Engineer: How does a binder cover exposed hydrophobic side chains while also satisfying the acidic residues around them? That is the problem at this largely helical site on a GIY-YIG catalytic domain-containing protein from Microbacteriaceae.

The target sequence: MDWTDERDALLSATPTLPEALRDVHSPGLYAWWDLHGALTPFWPPGFPAVVTSRPLYVGIARTTLAVRGSEMHLKTTRMSTLRRSLVALLVEELELRDQIVPGPGQKFGLTAEGDSLLSFWMANNLNVTWHETPEPGTHERLIVRDLMPPLNDVFAHDGPYWEAMREKRVAARARTAFDSEGD

The starting 68-residue minibinder: MDRAERLFRILLRIMERAWERAGRRLFRSKRDFADRFDPFLFEDFFKRGLYPRGTARRIFRRLRERLA

Predicted structure:
Amino acid sequence: MDWTDERDALLSATPTLPEALRDVHSPGLYAWWDLHGALTPFWPPGFPAVVTSRPLYVGIARTTLAVRGSEMHLKTTRMSTLRRSLVALLVEELELRDQIVPGPGQKFGLTAEGDSLLSFWMANNLNVTWHETPEPGTHERLIVRDLMPPLNDVFAHDGPYWEAMREKRVAARARTAFDSEGD
Amino acid sequence: MDRAERLFRILLRIMERAWERAGRRLFRSKRDFADRFDPFLFEDFFKRGLYPRGTARRIFRRLRERLA
Repeated sequence: MDWTDERDALLSATPTLPEALRDVHSPGLYAWWDLHGALTPFWPPGFPAVVTSRPLYVGIARTTLAVRGSEMHLKTTRMSTLRRSLVALLVEELELRDQIVPGPGQKFGLTAEGDSLLSFWMANNLNVTWHETPEPGTHERLIVRDLMPPLNDVFAHDGPYWEAMREKRVAARARTAFDSEGD
Repeated sequence: MDRAERLFRILLRIMERAWERAGRRLFRSKRDFADRFDPFLFEDFFKRGLYPRGTARRIFRRLRERLA
């Protein structure tokens, strides 16, 4: 299947609630969507326009979509650039400042309560699509570079959103007291 | 006590905004919308050990009452 065919399959699938991924036990591509503009008030000033009819984030699951799309992205901020980016946008809205736990480099996680709050927000506000394929990694780079989803990191660093989102994640991490005292 | 009340206010804000943004177009009623999340809230807050069962039950009841 050509990479544009896989891209189009991912984009044309009917968006569903995130919990639907729990039942998808094959490898594939997935996309997260902000179809209803829940993030619109939270984009940084001067951020390039974000089109809600295009994906917020695109990723792959090499083993099962249920594990990667559901367990990783709905549960653990430290392991998910999607979740860390959402924290950076939503830290005030969800009152997450005291829930941020710094990690190595510029990564961070949330406390268990913080992760539950973020997961609840995601379940209420975001949608998913997926495309089942045995070789999801073959076309990932081409699809991400074509779509430039605002919350992607890998393959999106040349796009119009990447630097501003990186700065937001750095700022969110720096708000924790641990960073100011950790020299 | 303060922690549970803070949590309730954040959860209610999330649900009310999601209902107004999209939920009212996707569900027959606020009750149907709220019922979608009862198992999720119970799983995350009670069974993961974040709150005592009584506290989690009161939060669920208050959310449902405010959205009904």

Analyst: Two binder helices cover target L94, L117 and F120, while arginines reach target carboxylates, including E19, E93 and E95. All structures and outcomes here come from computation, with no laboratory measurement behind them. Each trial is compared with the best design so far, the reference.

Engineer: What is your verdict on R13→V: a help, a hindrance, or neither?

Analyst: A predicted hindrance. On binder helix 1, R13 forms salt bridges with target E93 and E95 and hydrogen bonds to the E93 backbone. Valine, short and uncharged, makes no lasting contact, and binder I10 also loses target L94.

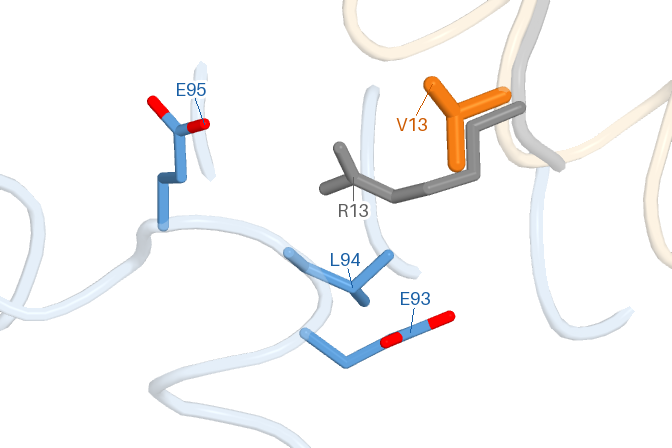
R13→V beside target E93, L94 and E95, with the old side chain gray, the new one orange and target residues blue. Only one of the repeated predictions is pictured each time, with dashes for its possible hydrogen bonds; the text follows the consensus of the predictions, so the two can differ.

Engineer: Any binding penalty from M15→Q + R36→H + L50→M?

Analyst: None predicted, and no bonus either. Q15 still touches target F120, and M50 target A112 and E113. H36 keeps target L17, trades the E19 salt bridge for packing and a hydrogen bond, and loses the A123 backbone bond. The starting design remains the reference.

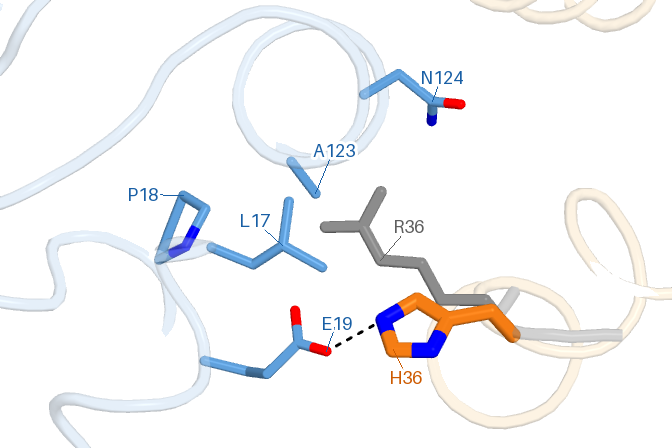
R36→H near target L17, E19 and A123.

Engineer: Would F37→R bind better or worse than the reference?

Analyst: Neither; it is predicted to be about the same. On binder helix 2, F37 rests against target F120, A123 and N124. Arginine hydrogen bonds to the latter two, perhaps offsetting the lost ring and the loss of binder R36's contacts. It is not kept.

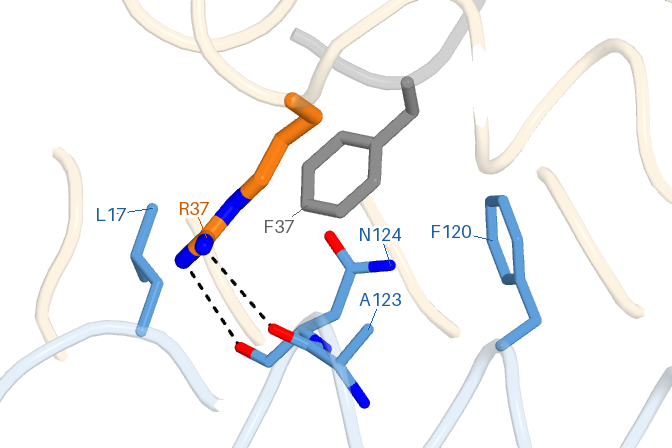
F37→R with target L17, F120, A123 and N124.

Engineer: Would D44→N be preferred for engaging the target?

Analyst: Yes, it is predicted to bind better. The helix 2 aspartate only grazes target S116, whereas asparagine packs against it with a backbone hydrogen bond. Binder R21 also gains a bond to target N125. Shedding negative charge may suit this acidic surface. N44 joins the reference.

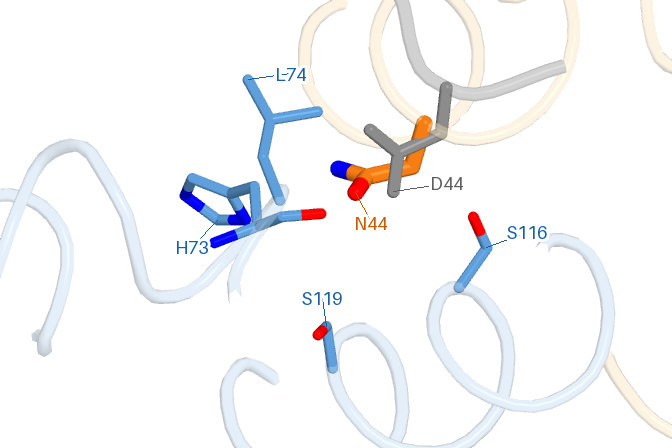
D44→N near target H73, S116 and S119.

Engineer: True or false: L50→F would cost some binding.

Analyst: False; it gains predicted binding, and F50 is kept. Both loop side chains lie against target A112 and E113, so the ring may simply cover them better. The contacts don't settle it: binder L7 loses target L117, and binder R6 exchanges its polar bonds to target E95 for packing.

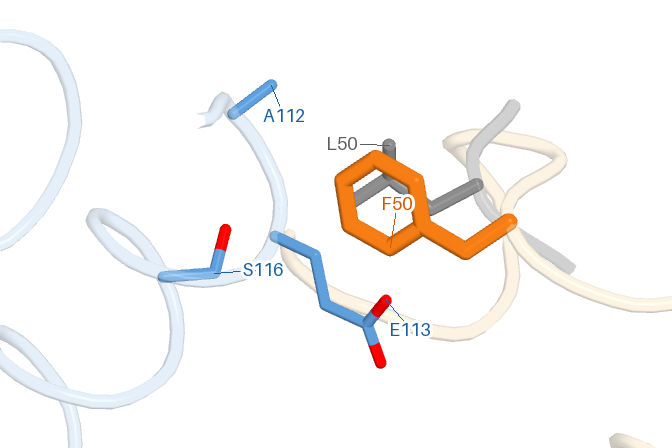
L50→F beside target A112, E113 and S116.

Engineer: Up, down, or flat: how does F40→Y affect binding?

Analyst: Sharply down, in the prediction. On helix 2, F40 contacts target H73, S119 and F120. Tyrosine keeps F120 and picks up A123 but loses the other two, suggesting that the added hydroxyl doesn't fit the ring's original position.

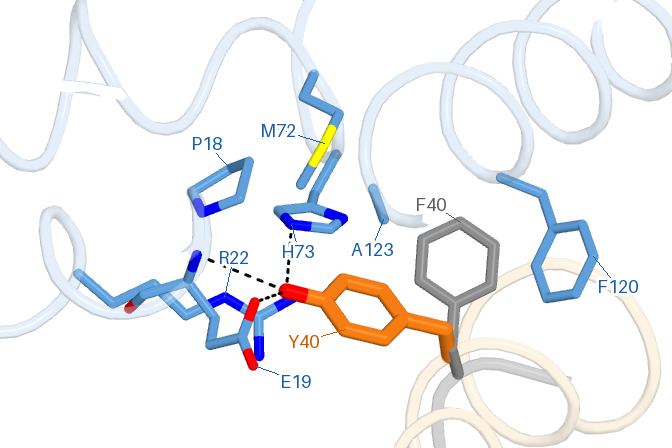
F40→Y among target E19, H73, F120 and A123.

Engineer: With N44 and F50 in place, is F37→R a help, a hindrance, or neither?

Analyst: A predicted hindrance here. Arginine again gives up target F120, but now pairs with target E19 without its earlier hydrogen bonds. Binder R36 loses target E19 and L17, so the neighbouring arginines may compete. A substitution tolerated in one background can be costly in another.

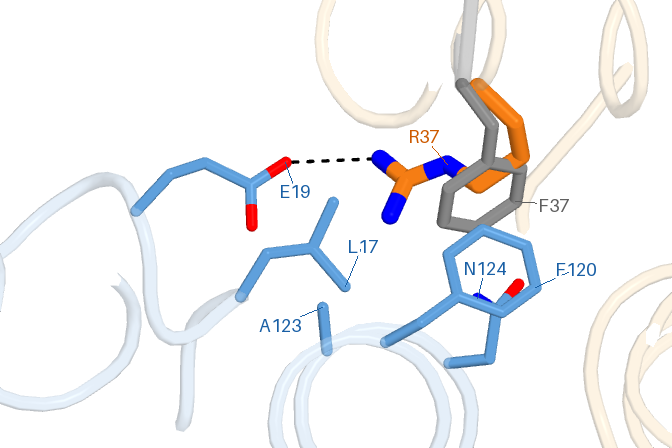
F37→R with target L17, E19, F120 and N124.

Engineer: Any penalty from R6→E + R36→M + F50→P?

Analyst: Yes, a large predicted penalty. E6 loses target E95 and D98, plausibly through charge repulsion. M36 retains only target L17, and P50 leaves target A112 and E113. Binder F40 also slips off target S119 and F120. No single substitution can be assigned the blame.

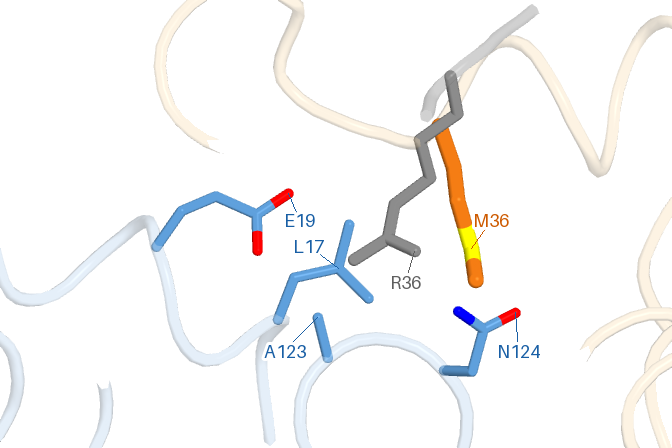
R36→M near target L17, E19 and A123.

Engineer: Would F37→Y bind better or worse?

Analyst: Far worse than the reference, as modelled. Tyrosine retains target F120 and N124 but loses A123. Burying a hydroxyl may be costly, though this modest contact change hardly explains so large a drop.

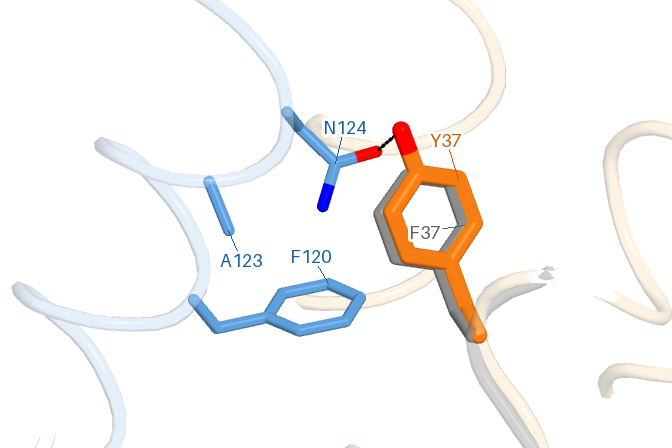
F37→Y beside target F120, A123 and N124.

Engineer: Would I10→F + A18→E + N44→D be preferred?

Analyst: No, the reference is predicted to bind far better. There, I10 nestles against target L94, E95 and L117, A18 meets target N124, and N44 bonds to target S116. The variant cannot be placed reliably, so its contacts are unknown. Crowding and added negative charge are possible causes.

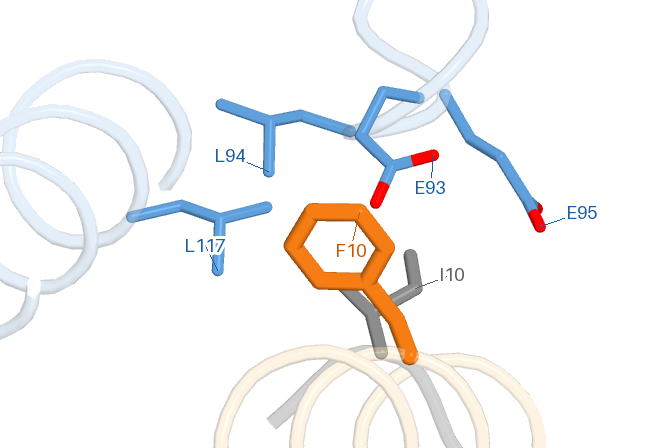
I10→F near target L94, E95 and L117, with the variant superimposed on the earlier design's pose.

Engineer: True or false: A22→Q + L26→R + R36→Y would cost some binding.

Analyst: False; modelled binding improves. Q22 keeps target H36 and adds hydrogen bonds to target N127 and the N124 backbone. R26 reaches target L17, which leucine does not, and binder F27 joins it. Y36 replaces arginine's polar bonds with packing across target L17 and E19. The broader coverage may explain the gain, and all three enter the reference together.

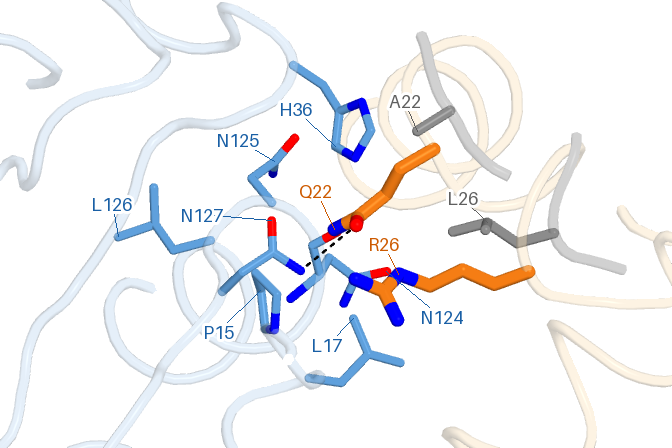
A22→Q + L26→R with target L17, H36, N124 and N127.

Engineer: Up, down, or flat for R9→A?

Analyst: Predicted binding goes far down. Alanine removes a helix 1 salt bridge to target E95. Farther away, binder Q22 loses target N127, and binder R26 and F27 lose target L17, suggesting that R9 helps position the binder.

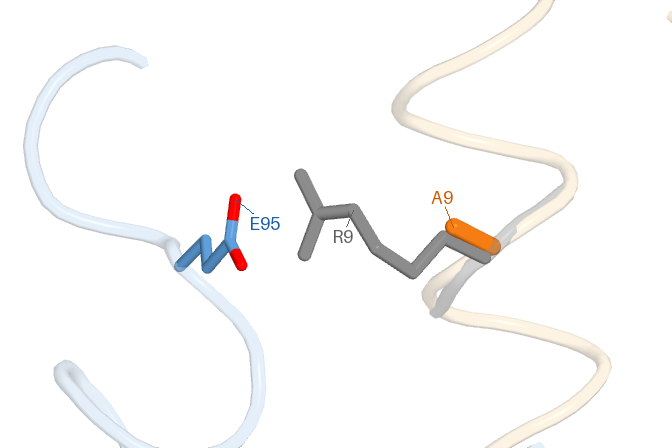
R9→A beside target E95.

Engineer: Your verdict on I14→T + M15→Q + Y51→R?

Analyst: A major predicted hindrance. I14 spans target L94, F120, W121 and N124, while the smaller, polar threonine keeps only the aromatics. R51 loses tyrosine's packing and hydrogen bond with target E113, despite its complementary charge. Q15 keeps target F120 and bonds to N124. Its presence in an earlier neutral combination points toward the other two substitutions, without isolating either.

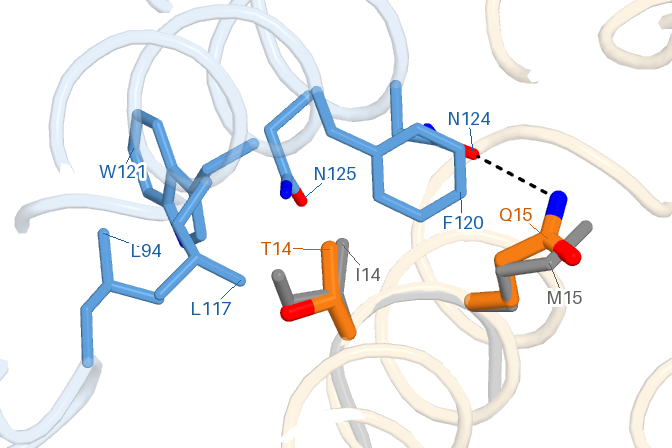
I14→T + M15→Q among target L94, F120, W121 and N124.

Engineer: Any penalty from R9→K + F40→I + F50→I?

Analyst: Yes, a predicted penalty. Lysine preserves the charge but not the bridge to target E95. I40 touches target E19 and F120 but gives up H73, S119 and A123, while I50 keeps target A112 and E113. The contacts implicate the first two, though the effects aren't separated.

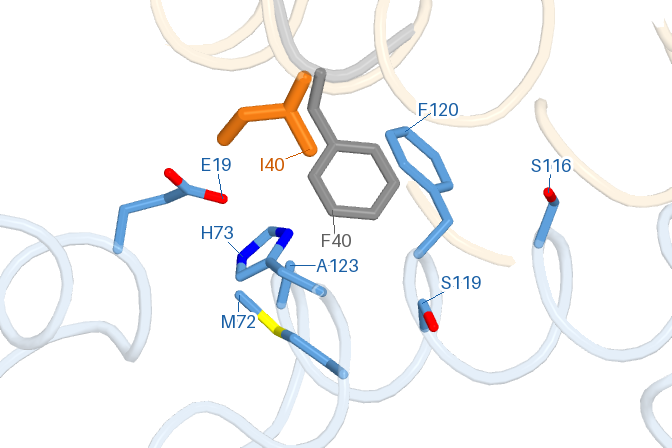
F40→I among target E19, H73, S119, F120 and A123.

Engineer: Would Y36→R bind better or worse?

Analyst: Far worse, by prediction. Arginine restores the salt bridge to target E19 but loses the packing against L17 and E19, and binder F40 loses target H73. In this background, the ring's coverage appears more valuable than a charge pair.

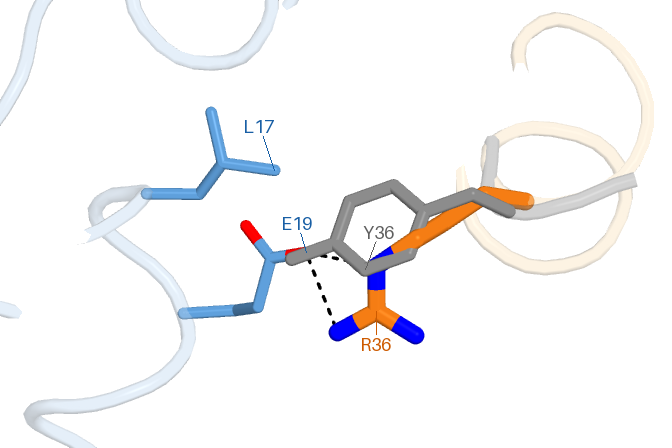
Y36→R beside target L17 and E19.

Engineer: Would F45→H be preferred?

Analyst: No, the reference is expected to bind far better. On helix 2, F45 covers target S116, L117 and F120. Histidine keeps only S116, and binder Y36 loses target E19. The smaller, more polar ring probably suits this hydrophobic patch poorly.

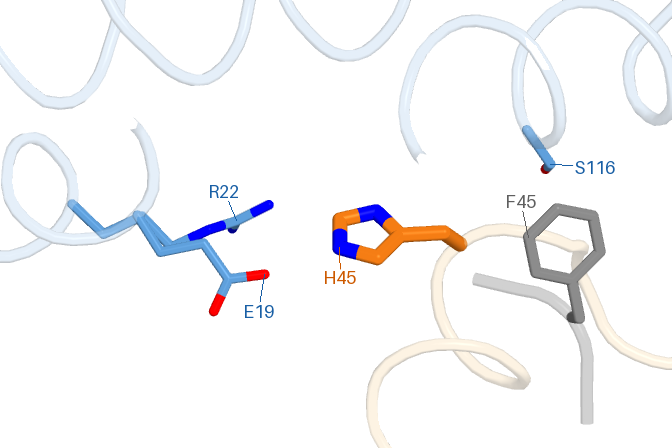
F45→H with target E19, R22 and S116, the old binder superimposed on the new pose.

Engineer: Which design comes out best overall?

Analyst: The one carrying A22→Q + L26→R + R36→Y + D44→N + L50→F. It is predicted to bind far better than the start, with a confidently modelled interface.

Its sequence: MDRAERLFRILLRIMERAWERQGRRRFRSKRDFADYFDPFLFENFFKRGFYPRGTARRIFRRLRERLA

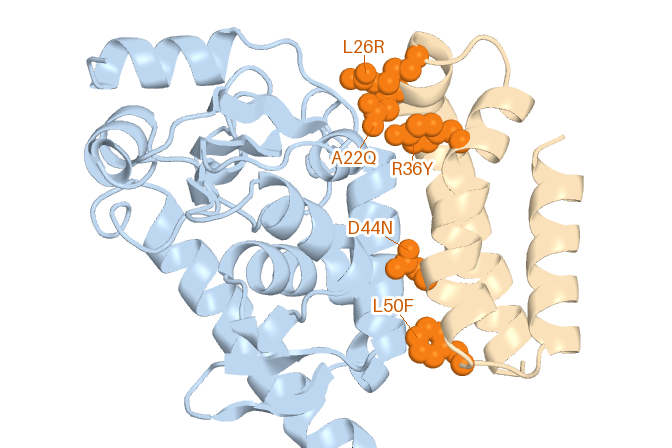
The final complex, with the target pale blue, the binder pale orange and side chains that differ from the start as orange spheres.

Engineer: So what does this target want from a binder?

Analyst: At the centre, the predictions favor nonpolar side chains around target F120, particularly phenylalanine at binder positions 37, 40 and 45. Binder I10 and I14 supply neighbouring aliphatic packing, although neither is tested alone. Along the acidic edge, they favor arginine at binder positions 9 and 13, facing target E93 and E95.

They also favor neutral N44 beside target S116, aromatic F50 over target A112 and E113, and Y36 across target L17 and E19. Binder Q22 and R26 extend the interface, with support only as part of a group.

They disfavor adding hydroxyls to binder F37 or F40, putting histidine at 45, and swapping R9 or R13 for short nonpolar residues. Added acidic residues also fare poorly, though only in combinations. Positive charge is no general remedy: in the improved designs, arginine at binder position 36 or 37 pairs with target E19, yet is predicted to bind worse than the ring it replaces.